# Redesigning a minibinder for an Acidipropionibacterium DUF393 domain-containing protein

Target sequence: MITVVPPEGLLLFDSDCGFCTACARWLSRRGARVVTRPLIAADTRALGVDAERALREIPLVGADGVVWGAEAIAGALISCPPPWRWAGRVIASAPVRPLAGRIYAWVARNRHRFPGGSEACRL

Starting binder, 68 residues: PDHEIKEIERIVKKVEADPKFSPSAKDKLFLLYLKARRASERGNSEAFILRHISEFRNFLAEAEAEAN

A model of the two together, with the target as the first chain:
Amino acid sequence: MITVVPPEGLLLFDSDCGFCTACARWLSRRGARVVTRPLIAADTRALGVDAERALREIPLVGADGVVWGAEAIAGALISCPPPWRWAGRVIASAPVRPLAGRIYAWVARNRHRFPGGSEACRL
Amino acid sequence: PDHEIKEIERIVKKVEADPKFSPSAKDKLFLLYLKARRASERGNSEAFILRHISEFRNFLAEAEAEAN
């Protein structure tokens, strides 16, 4: 049970969702330095993570707090080597961030339609 | 499954108030309850909902054994 934030950051994914698991594995294969773990393996209260929100929207836990959704994905990408680091920085940029947030919300609503989708991915 | 969801909700409330359970055990039981509730609210299959309820009950048994 993880109770302490790793210095690299902690990305918590819903292991009951095949799409979410596949995305987490993809990020790891791209060289993301953030620690990637299933949500069930973490003590969400000790980490300051809202468990109910974490089941709707992926959290990235860092030393300075928790970021969610598109910002969490951007943070994970920033921890990758180029070219994915640059993609992450673009997504986190002020002009792109609102659009990335809307894209993330649409993807989150339609997770069950993507490869690896499952009943757990339904919203 | 609605009856079982309400029952595990009641169990979570009792566990929250019971100092025998560790903070980590309380957090995980709450998360397992939330997963079962989410499955029910989304209209997932009965088998999928019951699988989540079983995960809750299995961990509850482990946590109760540790509390003793």
């Amino acid at each position: 049970m993880i109770t302490v934030v790793p210095p690299e950051g902690l990305l918590l994914f819903d292991s009951d969702c095949g799409f979410c698991t596949a995305c987490a594995r993809w990020l790891s294969r791209r060289g993301a330095r953030v620690v990637t773990r299933p949500l069930i393996a973490a003590d969400t209260r000790a980490l300051g993570v809202d468990a109910e929100r974490a089941l709707r929207e992926i959290p990235l836990v860092g030393a300075d707090g928790v970021v969610w959704g598109a910002e969490a994905i951007a943070g994970a990408l920033i921890s990758c080597p180029p070219p994915w680091r640059w993609a992450g920085r673009v997504i986190a940029s002020a002009p792109v961030r609102p659009l990335a947030g809307r894209i993330y919300a649409w993807v989150a609503r339609n997770r069950h339609r993507f490869p690896g989708g499952s009943e757990a991915c339904r919203l | 499954p609605d009856h079982e969801i309400k029952e595990i909700e009641r169990i979570v409330k009792k566990v929250e108030a019971d100092p025998k359970f560790s903070p980590s055990a309380k957090d995980k039981l709450f998360l397992l309850y939330l997963k079962a509730r989410r499955a029910s609210e989304r209209g997932n299959s009965e088998a999928f909902i019951l699988r989540h309820i079983s995960e809750f009950r299995n961990f509850l048994a482990e946590a109760e054994a540790e509390a003793n």

The site centres on the target's hydrophobic L39, I40, A51 and L55. Around them lie the target's acidic D14, D16, D43 and E52, its basic R45 and R111, and its C-terminal stretch from E119 to L123. The binder lays its second helix across this surface, with further contacts from helix 1, helix 3 and the loop before helix 3.

Every structure here is modelled, and every verdict on binding is a prediction from those models, not a measurement. Each variant makes substitutions in the current lead, the best binder so far.

## K26Y and F48E

Problem: What do tyrosine in helix 2 and glutamate in helix 3 do?

Solution: K26Y with F48E is predicted to be very harmful. Binder F48 rests against target E119 and A120, while K26 only grazes target R45. The variant cannot be placed reliably. An acid beside target E119 may be repelled, though the substitutions are not tested apart.

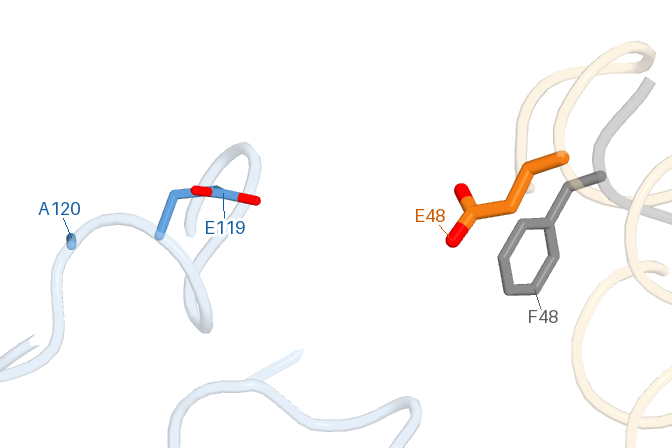
F48E beside target E119 and A120, with the old side chain gray, the new one orange and target residues blue. These views use one predicted model apiece and draw its polar contacts as dashes; the text counts only contacts that most of the models share.

## E16Y and P23K

Problem: How do tyrosine in helix 1 and lysine early in helix 2 fare?

Solution: E16Y with P23K is predicted to diminish binding sharply. Binder E16 forms a salt bridge with target R45, and P23 brushes target D43. No dependable complex emerges, perhaps partly because tyrosine cannot supply that charge pair.

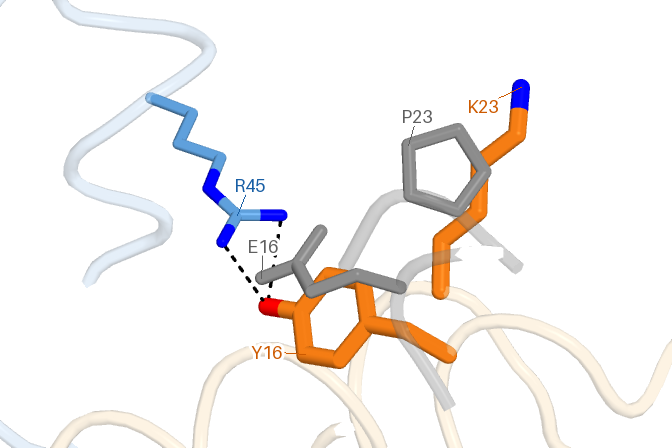
E16Y and P23K with target R45.

## L34Y

Problem: What if a leucine midway along helix 2 becomes aromatic?

Solution: L34Y is predicted to be very harmful by itself. The leucine nestles against target A51, E52 and L55, and with tyrosine the binder's position becomes uncertain. The larger, polar-tipped ring probably fits this patch poorly.

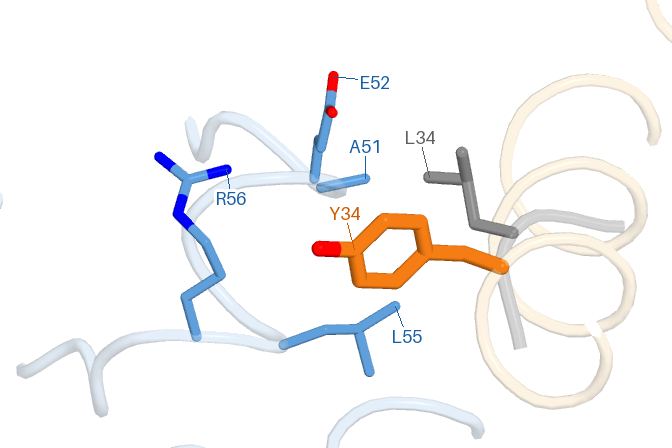
L34Y among target A51, E52, L55 and R56.

## R42V

Problem: How does valine compare with arginine at the end of helix 2?

Solution: R42V is predicted to boost binding and becomes the current lead. The arginine hydrogen-bonds to the backbone of target A120 and R122 but sits near the target's positive R111. Valine gives up those bonds and keeps the packing against target R122 and L123, so relief of charge repulsion is a plausible cause. Binder R38 also shifts its packing from target L55 to R56 and L123.

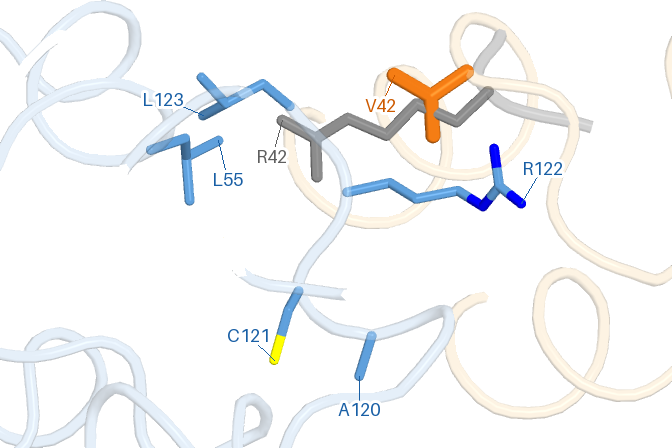
R42V with target L55 and A120 through L123.

## K26R and F30D

Problem: What follows from arginine and aspartate a turn apart in helix 2?

Solution: K26R with F30D is predicted to be harmful. Position 26 skims target R45 either way, while position 30 trades aromatic packing on that arginine for a salt bridge. The charge pair may not repay the loss of the ring's broad contact.

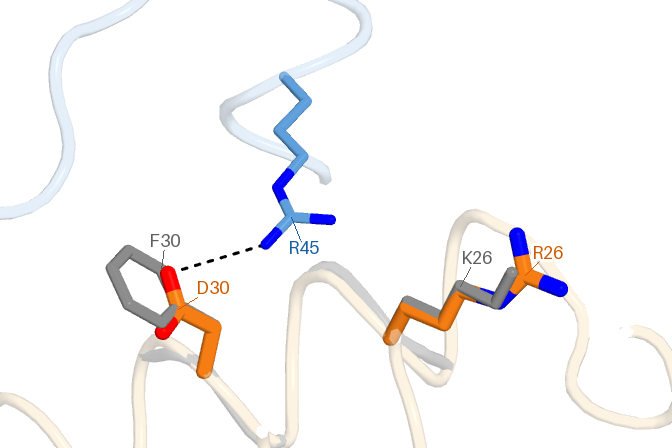
F30D and K26R beside target R45.

## K26R and F48M

Problem: What if the same arginine comes with methionine in helix 3?

Solution: K26R with F48M is predicted to be helpful, and both join R42V in the current lead. Binder R26 still hardly reaches target R45. M48 keeps the phenylalanine's contact with target E119 but loses A120. These contacts do not explain the gain, and neither substitution can claim it alone.

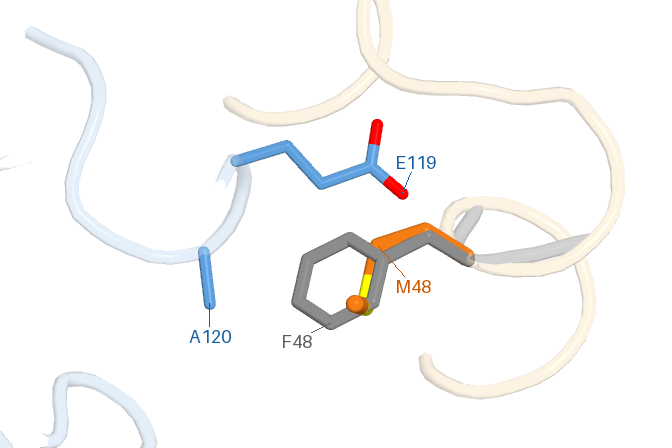
F48M beside target E119 and A120.

## N44K and S45Y

Problem: How does the binder's loop respond to lysine and tyrosine?

Solution: N44K with S45Y is predicted to diminish binding greatly. Binder S45 hydrogen-bonds to target E119 through backbone and side chain, whereas tyrosine finds no lasting contact. K44 adds a bond to the backbone of target E119 but brings positive charge near target R122. Either change could be costly.

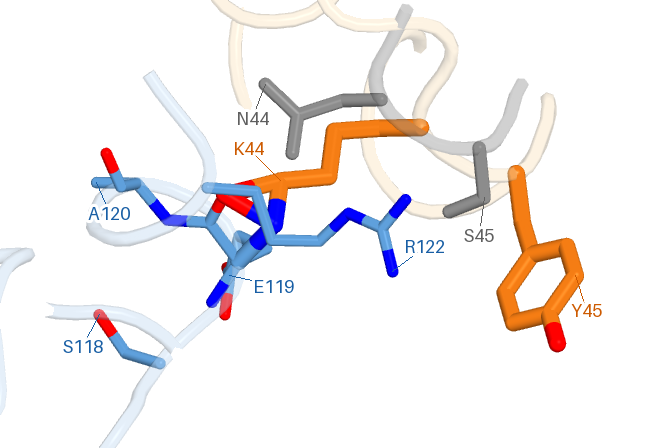
N44K and S45Y with target S118, E119, A120 and R122.

## S24K and R38M

Problem: What happens when helix 2 gains a charge at one end and loses one near the other?

Solution: S24K with R38M is predicted to be harmful. Binder R38 only brushes target L123 in the current lead, and methionine packs more widely, on target E52, L55, R56 and L123. However, K24 loses the serine's hydrogen bond to target D43, and binder R51 loses its salt bridge to target D16. These polar losses may outweigh the packing.

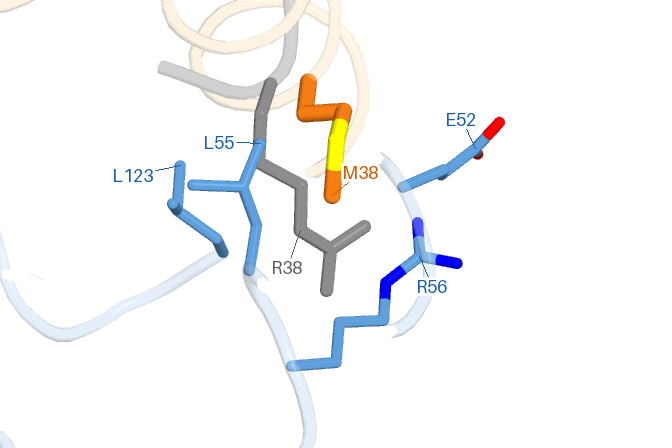
R38M among target E52, L55, R56 and L123.

## D27A and N44L

Problem: What comes of making a helix 2 position and a loop position nonpolar?

Solution: D27A with N44L is predicted to be harmless but no real gain, so the current lead stays. Alanine drops the aspartate's bonds to target T44 and R45, but also removes a negative charge near target D43. Binder L44 adds packing on target R122, while V42 loses target R122 and L123, and K35 loses its bridge to target D14. Gains and losses may cancel.

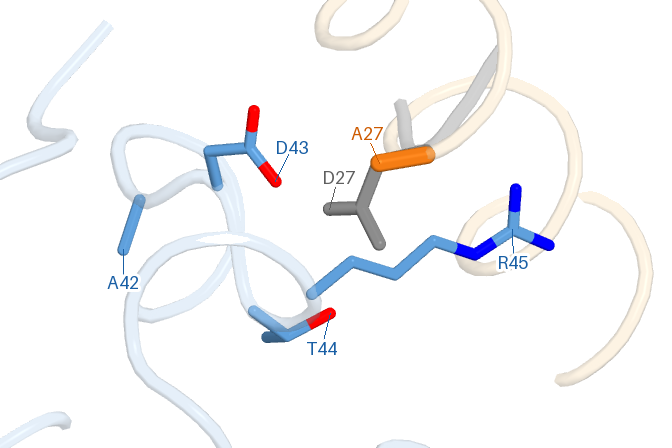
D27A beside target A42, D43, T44 and R45.

## R26W and K28V

Problem: What if two basic residues in helix 2 turn hydrophobic?

Solution: R26W with K28V is predicted to be very harmful. Tryptophan settles against target R45, but binder D27 loses its hold on target T44. Valine keeps only target I40, where lysine also reaches M1. Both losses could contribute.

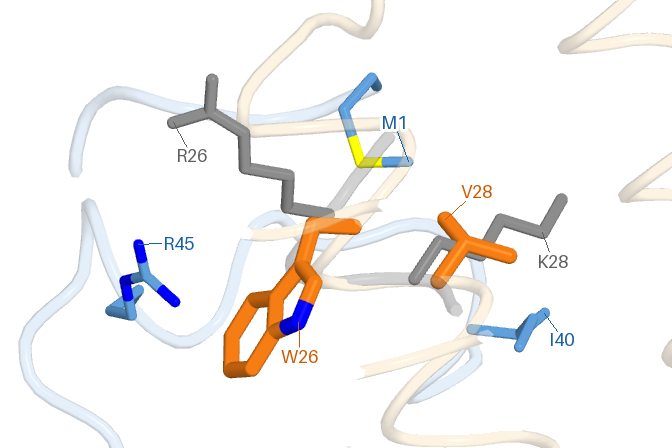
K28V and R26W with target M1, I40 and R45.

## K35E and R37E

Problem: What does reversing two charges in helix 2 do?

Solution: K35E with R37E is predicted to diminish binding severely. Binder K35 forms salt bridges with target D14 and D16, and R37 with target E52. The variant has no trustworthy bound arrangement, most likely because acids would now face acids.

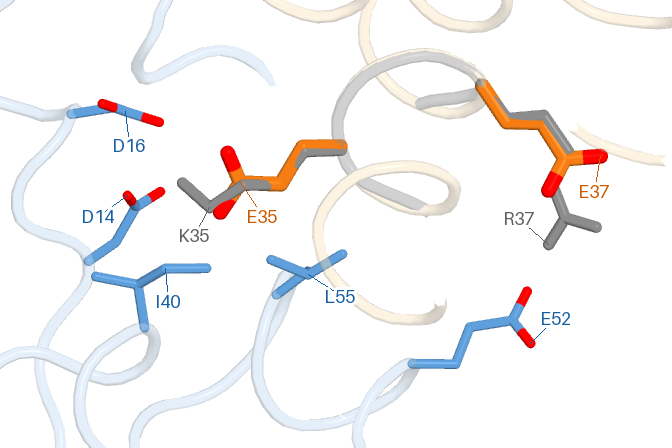
K35E and R37E laid onto the earlier design's pose, with target D14, D16 and E52.

## K28D

Problem: How does aspartate compare with lysine at position 28 in helix 2?

Solution: K28D is predicted to be harmful. Like valine, aspartate touches target I40 but misses M1, suggesting that the lysine's length matters. Binder R51 also loses its bridge to target D16.

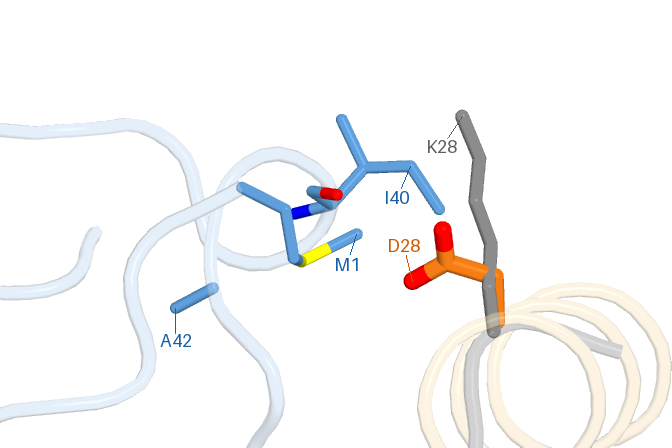
K28D with target M1, I40 and A42.

## N44G and S45H

Problem: What do glycine and histidine do in the loop?

Solution: N44G with S45H is predicted to be strongly harmful. Both original residues engage target E119, and neither replacement holds a steady contact. Binder V42 also slips off target R122 and L123, so the loop may help seat the end of helix 2.

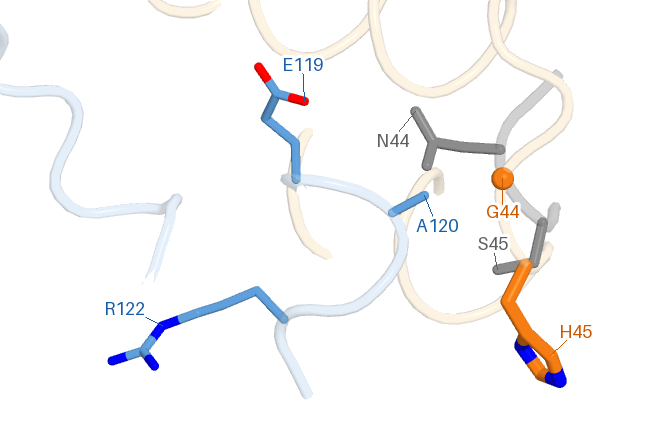
N44G and S45H with target E119, A120 and R122.

## D27F and V42E

Problem: What if helix 2 swaps an acid for a ring and gains an acid at its end?

Solution: D27F with V42E is predicted to diminish binding steeply. Binder D27 bonds to target T44 and R45, and V42 lies against target R122 and L123. The variant's placement is too uncertain to read. Crowding at 27 and charge at the nonpolar contact of 42 are both possible causes.

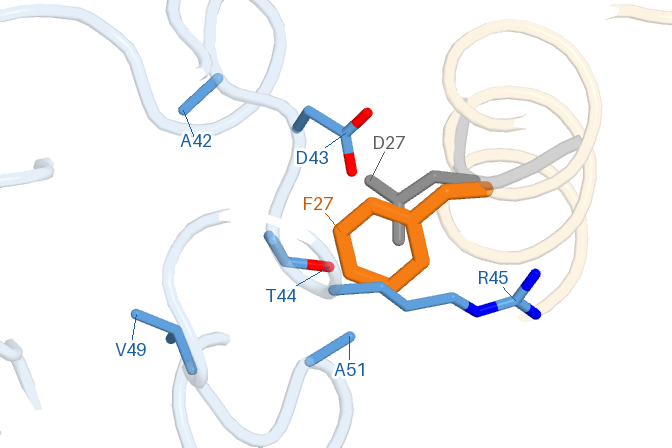
D27F laid onto the earlier design's pose, near target D43, T44 and R45.

## S24N and S45R

Problem: How do larger polar residues compare with serines in helix 2 and the loop?

Solution: S24N with S45R is predicted to be very harmful. Asparagine still touches target M1 but loses the hydrogen bond to target D43. The new arginine keeps only the backbone bond to target E119. Serine's short hydroxyl seems well placed for these acids.

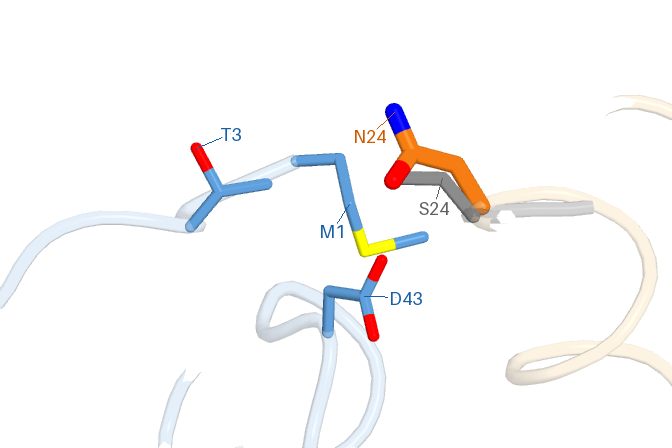
S24N with target M1, T3 and D43.

## P23D and D27A

Problem: What if an aspartate moves one turn earlier in helix 2?

Solution: P23D with D27A is predicted to boost binding, and both enter the current lead. Position 23 only grazes target D43, before and after. A27 gives up the bonds to target T44 and R45 but still packs against that arginine, and binder F30 gains contact with target A51. Less repulsion from target D43 may help. Yet D27A brings no gain alongside N44L, so the credit belongs to the pair.

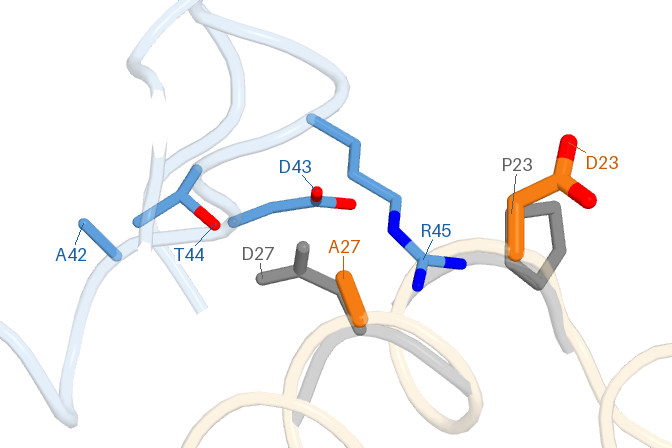
D27A and P23D beside target A42, D43, T44 and R45.

## The final design: P23D, K26R, D27A, R42V and F48M

The best design overall is predicted to bind far better than the start: PDHEIKEIERIVKKVEADPKFSDSARAKLFLLYLKARRASEVGNSEAMILRHISEFRNFLAEAEAEAN

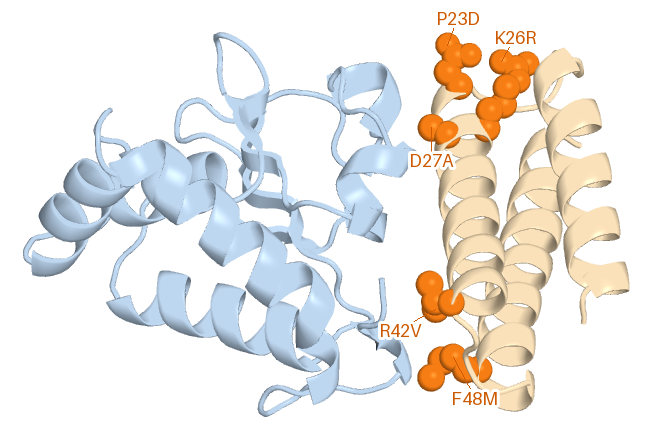
The final complex, with the target pale blue, the binder pale orange and the substituted side chains as orange spheres.

## What this target wants

The predictions favor a hydrophobic face on helix 2, with binder L31, L32 and L34 covering target L39, I40, A51 and L55. Beside it, they favor a ring at 30 against target R45 and a long side chain at 28 that reaches target M1.

Around that core, they favor complementary charges: binder E16 to target R45, K35 to target D14 and D16, and R37 to target E52. Serines at 24 and 45 suit target D43 and E119. Small nonpolar residues suit position 42 and, alongside D23, position 27, where the starting side chains sit near like charges.

The models argue against tyrosine at 34 and aspartate at 28. Less certainly, since these changes come in pairs, they also disfavor acids at 30, 35, 37, 42 and 48, and bulkier residues at 24, 27 and 45.